The target was a transcription elongation factor from Actinomycetes, with this sequence: MDASTDWTEDRKQRIRAALRDRAEQDLQASRQAAAAQASAARLDEDASYDADALSQSDEAGELSGLQDDAVARQERLLAQIDELDLSVREAAGPGAVVAFGGDHYLVGVVAGELDVDGVRIEGIAADSPVAAAIAGKRAGETFTVNGVEQRLDLVV

The starting design was a 64-residue minibinder: SNRHERSLPPEVREKLVTLLELLFNVPTEGMSDEEVIESAEMLMPGATIERMVSIKDRIFPPPQ

Predicted complex (target, then binder):
């Protein structure tokens, strides 16, 4: 077995799967919250109609709009994960997994810490100073951020 | 609207601000301690403040 396969397309696709699982769970939770608010906002078809119910419907309608905005943000995150190019590569950039400082990072999507095959992976925002400092660099090269020089131990 | 605001020791706040700005590109000017914590929890869900500080210290170790 070739040692280079430790960071293979298969492992990169498991990272996508973990990102999608997290994002789908969060989206489902956001949708459930929005549905609960929408149900509270409208009159129950099985219940008696009265003026108090109409007043509560208006207030819940405003909250339902805020929950729908959260759903839209989560839907965009899921689309970003699906569009991320996770192919194995030699130069740091969006979709790369990099290692420095004893930790692993995924460039381009911030969705919380992942644990994939026992490796903890944290996101780096694509437009962050760290992402800019490592852009285009390869394993073995150094970069400096916040006055600290570090070496990229891995780029995949 | 105010009774549950968490506070941070100044050195811990500085470390979280560093992560927010340099790893996540979040501007932190004018944020309260609670706003810093909430932003960090949103970007690093499930991470404790201790874990966040550990990450900051590995990426940007203190001067020797």
């Amino acid at each position: 077995m070739d040692a280079s396969t430790d960071w293979t397309e298969d492992r990169k696709q498991r990272i996508r799967a973990a990102l999608r699982d997290r994002a789908e769970q969060d989206l489902q939770a956001s949708r459930q919250a929005a549905a609960a608010q929408a149900s509270a906002a409208r009159l129950d078809e099985d219940a008696s109609y009265d003026a108090d119910a109409l007043s509560q419907s208006d207030e819940a309608g405003e909250l339902s709009g805020l929950q729908d905005d959260a759903v839209a943000r989560q839907e965009r995150l899921l689309a970003q994960i699906d569009e991320l190019d996770l192919s194995v590569r030699e130069a740091a950039g969006p979709g790369a997994v990099v290692a420095f400082g004893g930790d692993h990072y995924l460039v381009g999507v911030v969705a919380g810490e992942l644990d994939v095959d026992g490796v903890r992976i944290e996101g780096i925002a694509a437009d962050s100073p760290v992402a800019a400092a490592i852009a285009g660099k390869r394993a073995g090269e150094t970069f400096t951020v916040n006055g600290v020089e570090q070496r990229l131990d891995l780029v995949v | 609207s105010n009774r549950h605001e968490r506070s941070l020791p100044p050195e811990v706040r500085e470390k979280l601000v560093t992560l927010l700005e340099l790893l996540f590109n979040v501007p932190t000017e004018g944020m309260s301690d609670e706003e810093v914590i909430e932003s960090a929890e949103m970007l690093m869900p499930g991470a404790t403040i201790e874990r966040m500080v550990s990450i900051k210290d590995r990426i940007f170790p203190p001067p020797q």

Every structure and every effect on binding described here came from computation rather than experiment.

The first variant carried four binder mutations, L22V, F24R, R58T and I59D, and it was a far poorer predicted binder. Originally, L22 lay against the target's P129, V145 and N146, F24 against its V110, and I59 against its F100 and Y105, while R58 formed a salt bridge with its D103. The variant could not be placed reliably on the target. Putting charges on hydrophobic surfaces while removing a salt bridge probably hurt, though no single mutation could be blamed. The starting design remained the baseline.

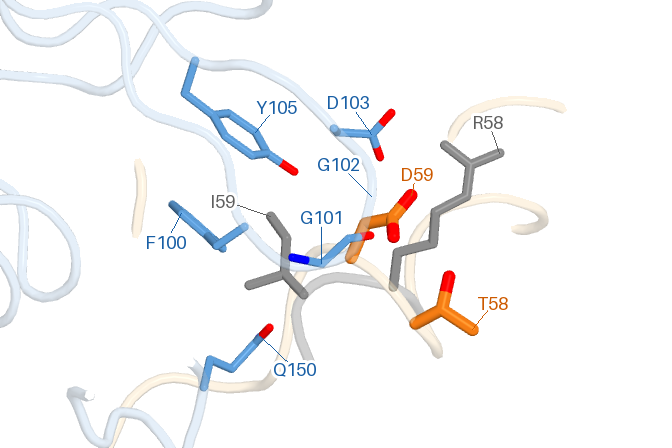
I59D and R58T, laid onto the earlier pose near target F100, D103, Y105 and Q150, with old side chains gray, new ones orange and target residues blue. Throughout, dashed lines are the polar contacts of just the one model drawn; the description keeps to bonds found in a majority of the models.

Next came T18M, L22A and R58P, and predicted affinity decreased sharply. T18 had only grazed the target's N146, but alanine removed most of the side chain at 22, and proline both erased the charge at 58 and risked disrupting the binder's third helix. With no dependable bound structure, these explanations stayed conjectures.

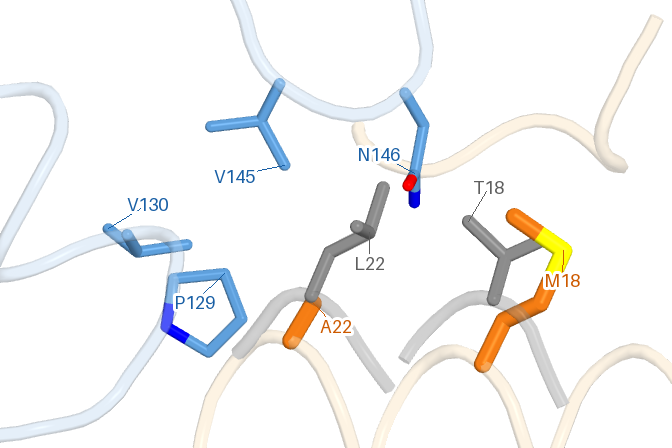
L22A and T18M beside target P129, V130, V145 and N146.

With L23Y and N25H, the design was expected to be a much weaker binder. L23 had rested on the target's I124 and V130, and N25, in the loop after the first helix, had hydrogen-bonded to its D127. The new binding mode was uncertain. Perhaps the tyrosine hydroxyl suited that hydrophobic site poorly, or histidine could not reproduce asparagine's bonds.

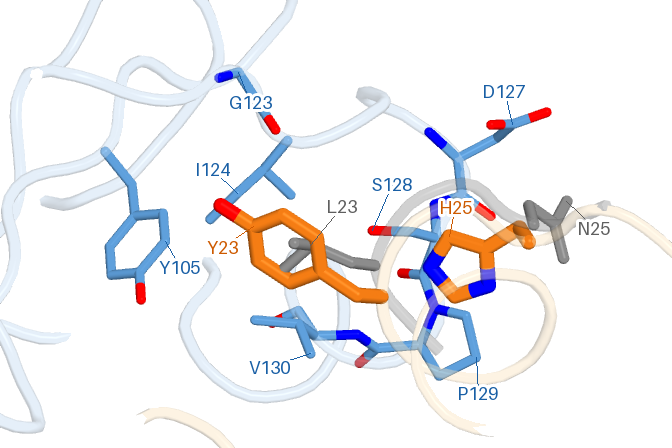
L23Y and N25H, overlaid on the earlier pose near target I124, D127 and V130.

Combining L22F, N25Q, R58E and I59V had a strongly negative predicted effect. All four positions had touched the target, and again no trustworthy complex emerged. Glutamate at 58 would plausibly repel the target's D103, and the longer glutamine at 25 might misalign the bonds to its D127.

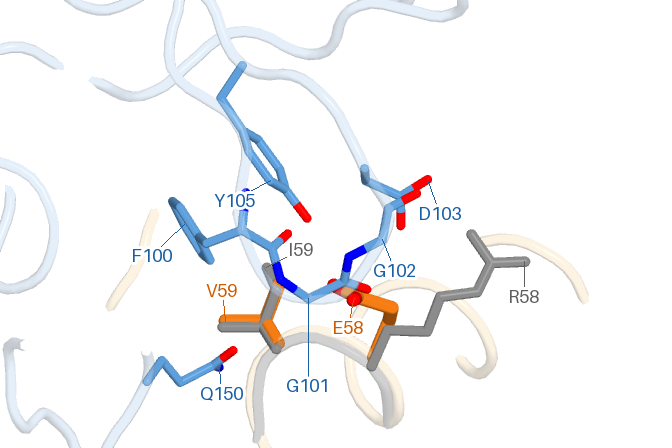
I59V and R58E, overlaid on the earlier pose near target F100, D103 and Y105.

The variant with L23F, S32T and P45K was a better predicted binder and became the baseline. F23 kept leucine's contacts with target I124 and V130 and also reached F100 and Y105, suggesting that the ring filled this hydrophobic site more completely. Loop residue 45 left the target's A111 and G112 to touch its D26 and make a backbone hydrogen bond to its R22. Position 32 made no lasting contact either way. Either of the two interface mutations could have contributed.

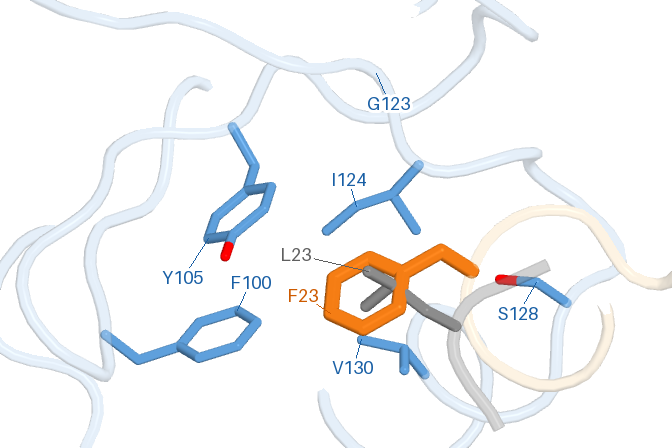
L23F among target F100, Y105, I124 and V130.

M44Y, tried alone, left predicted affinity essentially unchanged. The loop methionine had touched the target's G112; tyrosine added contacts with its E113 and E122, including a hydrogen bond to the latter. That bond may merely have replaced bonds to water. Methionine stayed.

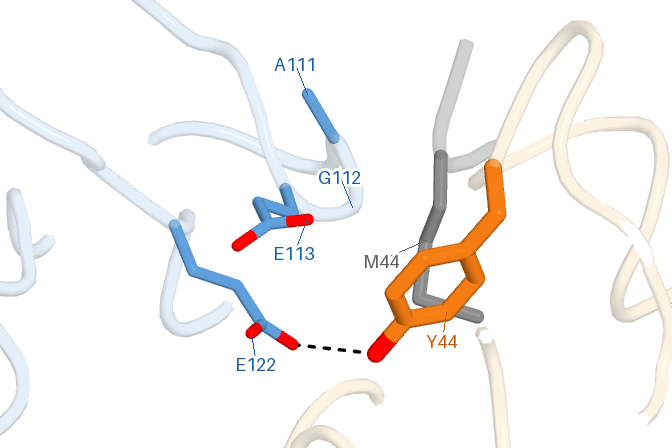
M44Y near target G112, E113 and E122.

With P27D, predicted affinity increased, and the mutation was kept. Neither residue at this loop position made steady contact with the target. Elsewhere, the binder's K45 gained a backbone hydrogen bond with target E113, while its F24 and L43 lost some contacts. The effect may have been indirect; the contacts did not clearly explain it.

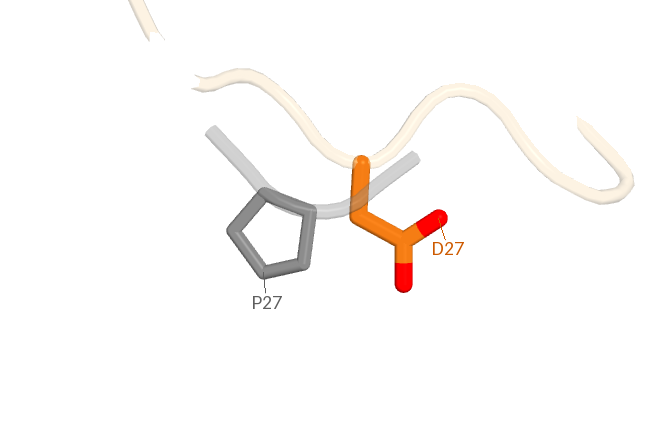
P27D, with no target residue close enough to be drawn.

N25E together with I55S gave much lower predicted affinity. N25 had hydrogen-bonded to the backbone of target D127, while I55, in the third helix, had only brushed the target's D103 and Y105. The variant's placement was unreliable, but glutamate next to an aspartate was a likely source of repulsion.

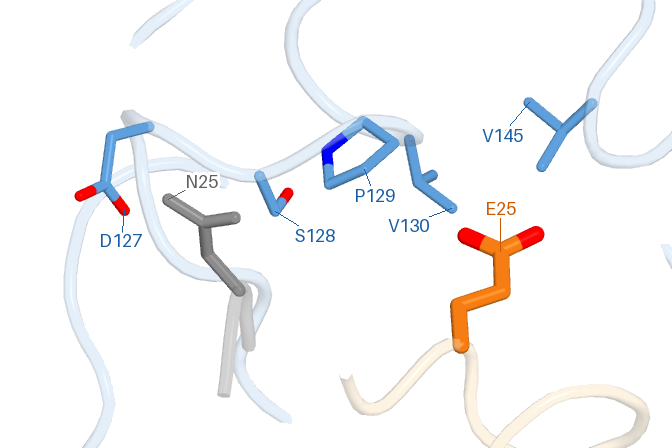
N25E, overlaid on the earlier pose beside target D127, S128 and P129.

For L22A with L43N, the predicted effect was positive, and both entered the baseline. A22 gave up leucine's packing but retained the backbone hydrogen bond with target V130. N43, in the second helix, touched target V110 as leucine had. Meanwhile, the binder's R51 gained a salt bridge to target E122, and N25 another hydrogen bond to target D127, which may have compensated. So L22A, part of an earlier losing variant, was tolerable in this setting.

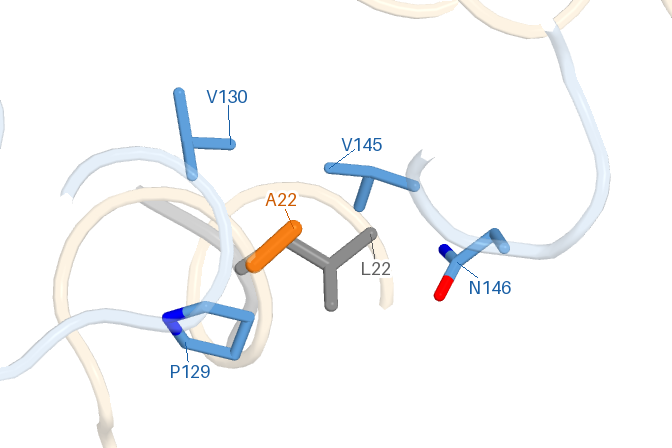
L22A facing target P129, V130, V145 and N146.

A22W, K45N, A47N and R51W together made a far poorer predicted binder. W22 recovered packing on the target's P129, V145 and N146. However, position 45 lost its salt bridge to target D26, position 51 lost those to D103, E113 and E122, and N47 only skimmed the surface. The binder's F23 also lost its backbone hydrogen bonds. Removing positive charges from this acidic region probably outweighed any gain in packing.

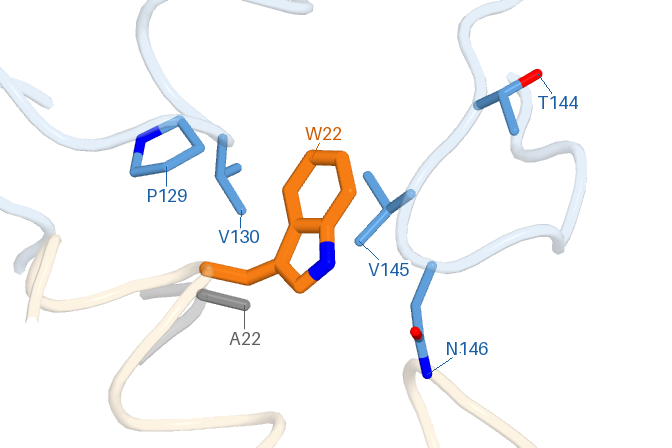
A22W against target P129, V130, V145 and N146.

Then came E21V, A22L, T48S and K56H. Predicted affinity was higher, and this became the baseline. The restored L22 again covered the target's P129, V145 and N146. Position 21 still only grazed target P129, and 48 and 56 had no steady contacts. Leucine's return was the most visible explanation, although it was not tested alone.

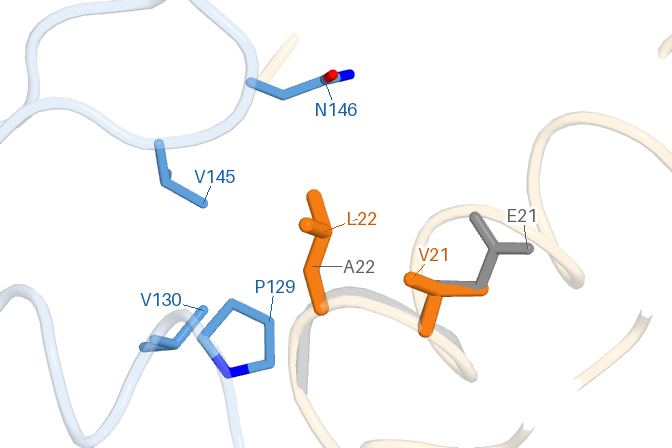
A22L and E21V near target P129, V145 and N146.

F24Y with I59L made no appreciable difference to predicted affinity, so neither was kept. Y24 preserved the contacts with target V110 and G123 and added a hydrogen bond to the G123 backbone. L59 still met target F100 and kept its backbone bond to Q150, though it no longer packed against that residue. Both conservative mutations appeared to be tolerated.

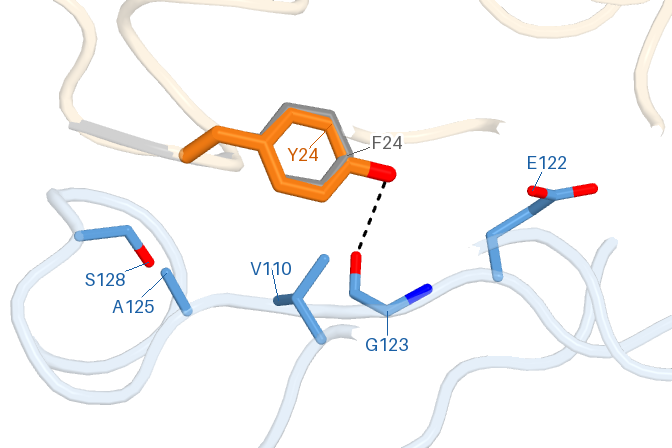
F24Y beside target V110 and G123.

With R51V and I59P, predicted affinity decreased steeply, and no convincing bound arrangement was found. Valine could not replace arginine's salt bridges to the target's D103, E113 and E122, and proline may have distorted the third helix where I59 had met target F100 and Q150.

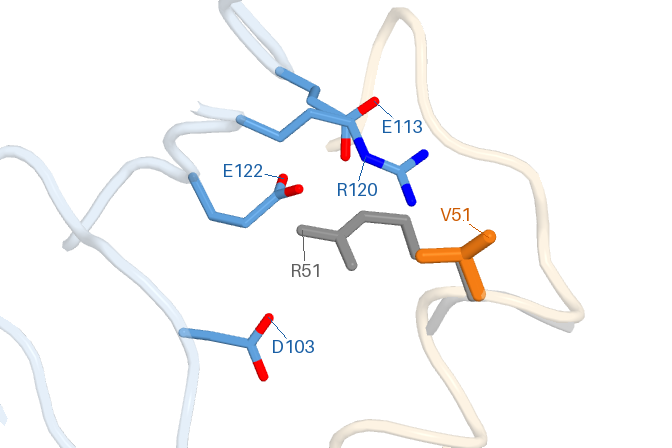
R51V, overlaid on the earlier pose among target D103, E113, R120 and E122.

The N43V and A47K variant was expected to be a much weaker binder. Position 43 stayed at the fringe of the interface. Where A47 had simply touched target E113, lysine formed salt bridges with E113 and E122. Yet the binder's K45 lost its backbone hydrogen bonds to target R22 and E113, and F24 lost contact with target G123. The new pairing may have pulled the loop out of position.

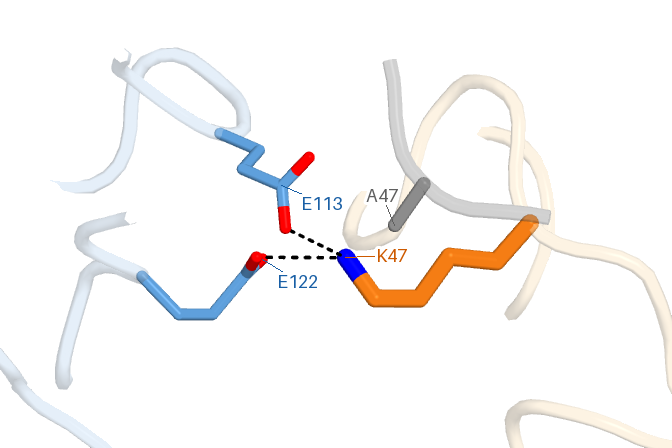
A47K with target E113 and E122.

For L22W, F24T and N25K, the predicted effect was strongly negative. W22 covered much the same patch as leucine, but the small T24 lost the packing on target V110 and G123. K25 touched target D127 without asparagine's hydrogen bonds, suggesting that geometry mattered more there than opposite charge.

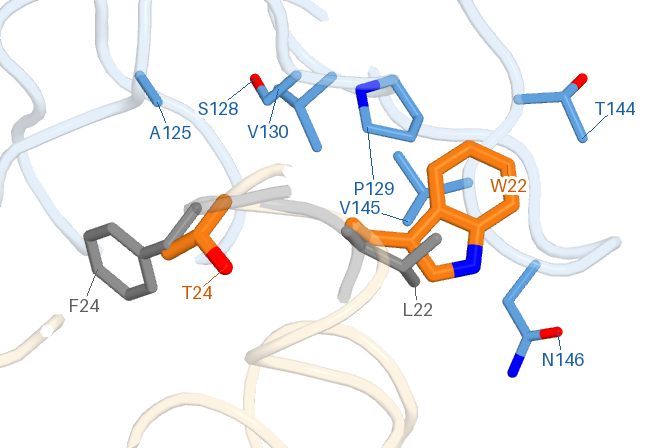
L22W and F24T near target A125, P129, V130 and V145.

F23Y, M44N, K45H and A47W gave far lower predicted affinity. Y23 kept phenylalanine's contacts and hydrogen-bonded to target Y105, while the mutated loop made new contacts around target V110, A111 and G112. However, the salt bridges from binder position 45 to target D26 and from R51 to target E113 disappeared. Those losses, or the cost of burying a hydroxyl, may have been responsible.

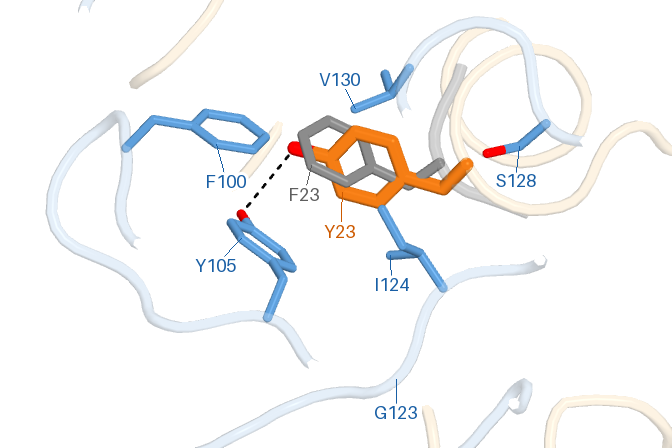
F23Y among target F100, Y105, I124 and V130.

The best design overall therefore carried E21V, L23F, P27D, S32T, L43N, P45K, T48S and K56H, with leucine back at 22. It was a far better predicted binder than the start, with a confidently modelled interface.

Its sequence was: SNRHERSLPPEVREKLVTLLVLFFNVDTEGMTDEEVIESAEMNMKGASIERMVSIHDRIFPPPQ

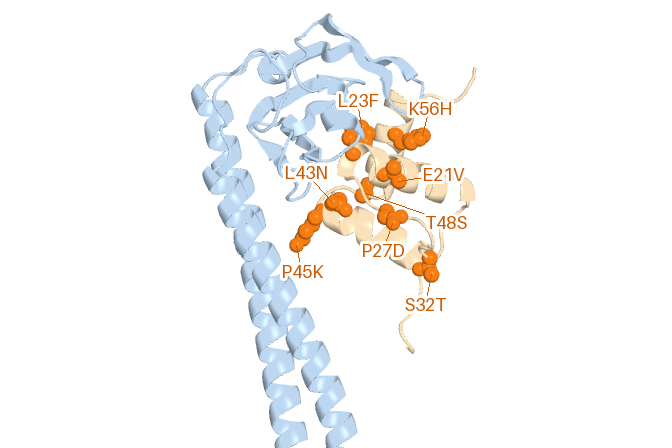
The final complex, with the target pale blue, the binder pale orange and side chains that differ from the start as orange spheres.

So what did this target want from a binder? The predictions favored a hydrophobic stretch in the first helix: leucine at 22 against target P129 and V145, although alanine was tolerated; phenylalanine at 23 among target F100, Y105, I124 and V130; and an aromatic ring at 24. They favored asparagine at 25, bonded to target D127, and aspartate over proline at 27, despite its lack of steady contact.

Facing the target's acidic residues, they favored positive side chains at binder positions 45, 51 and 58. Isoleucine or leucine at 59 and the never-mutated F60 supplied further hydrophobic packing.

They disfavored variants that replaced N25, removed those positive charges, put proline in the third helix, or gained new contacts at the expense of K45's bonds. Because most mutations came in groups, these preferences were inferences from combinations rather than isolated effects.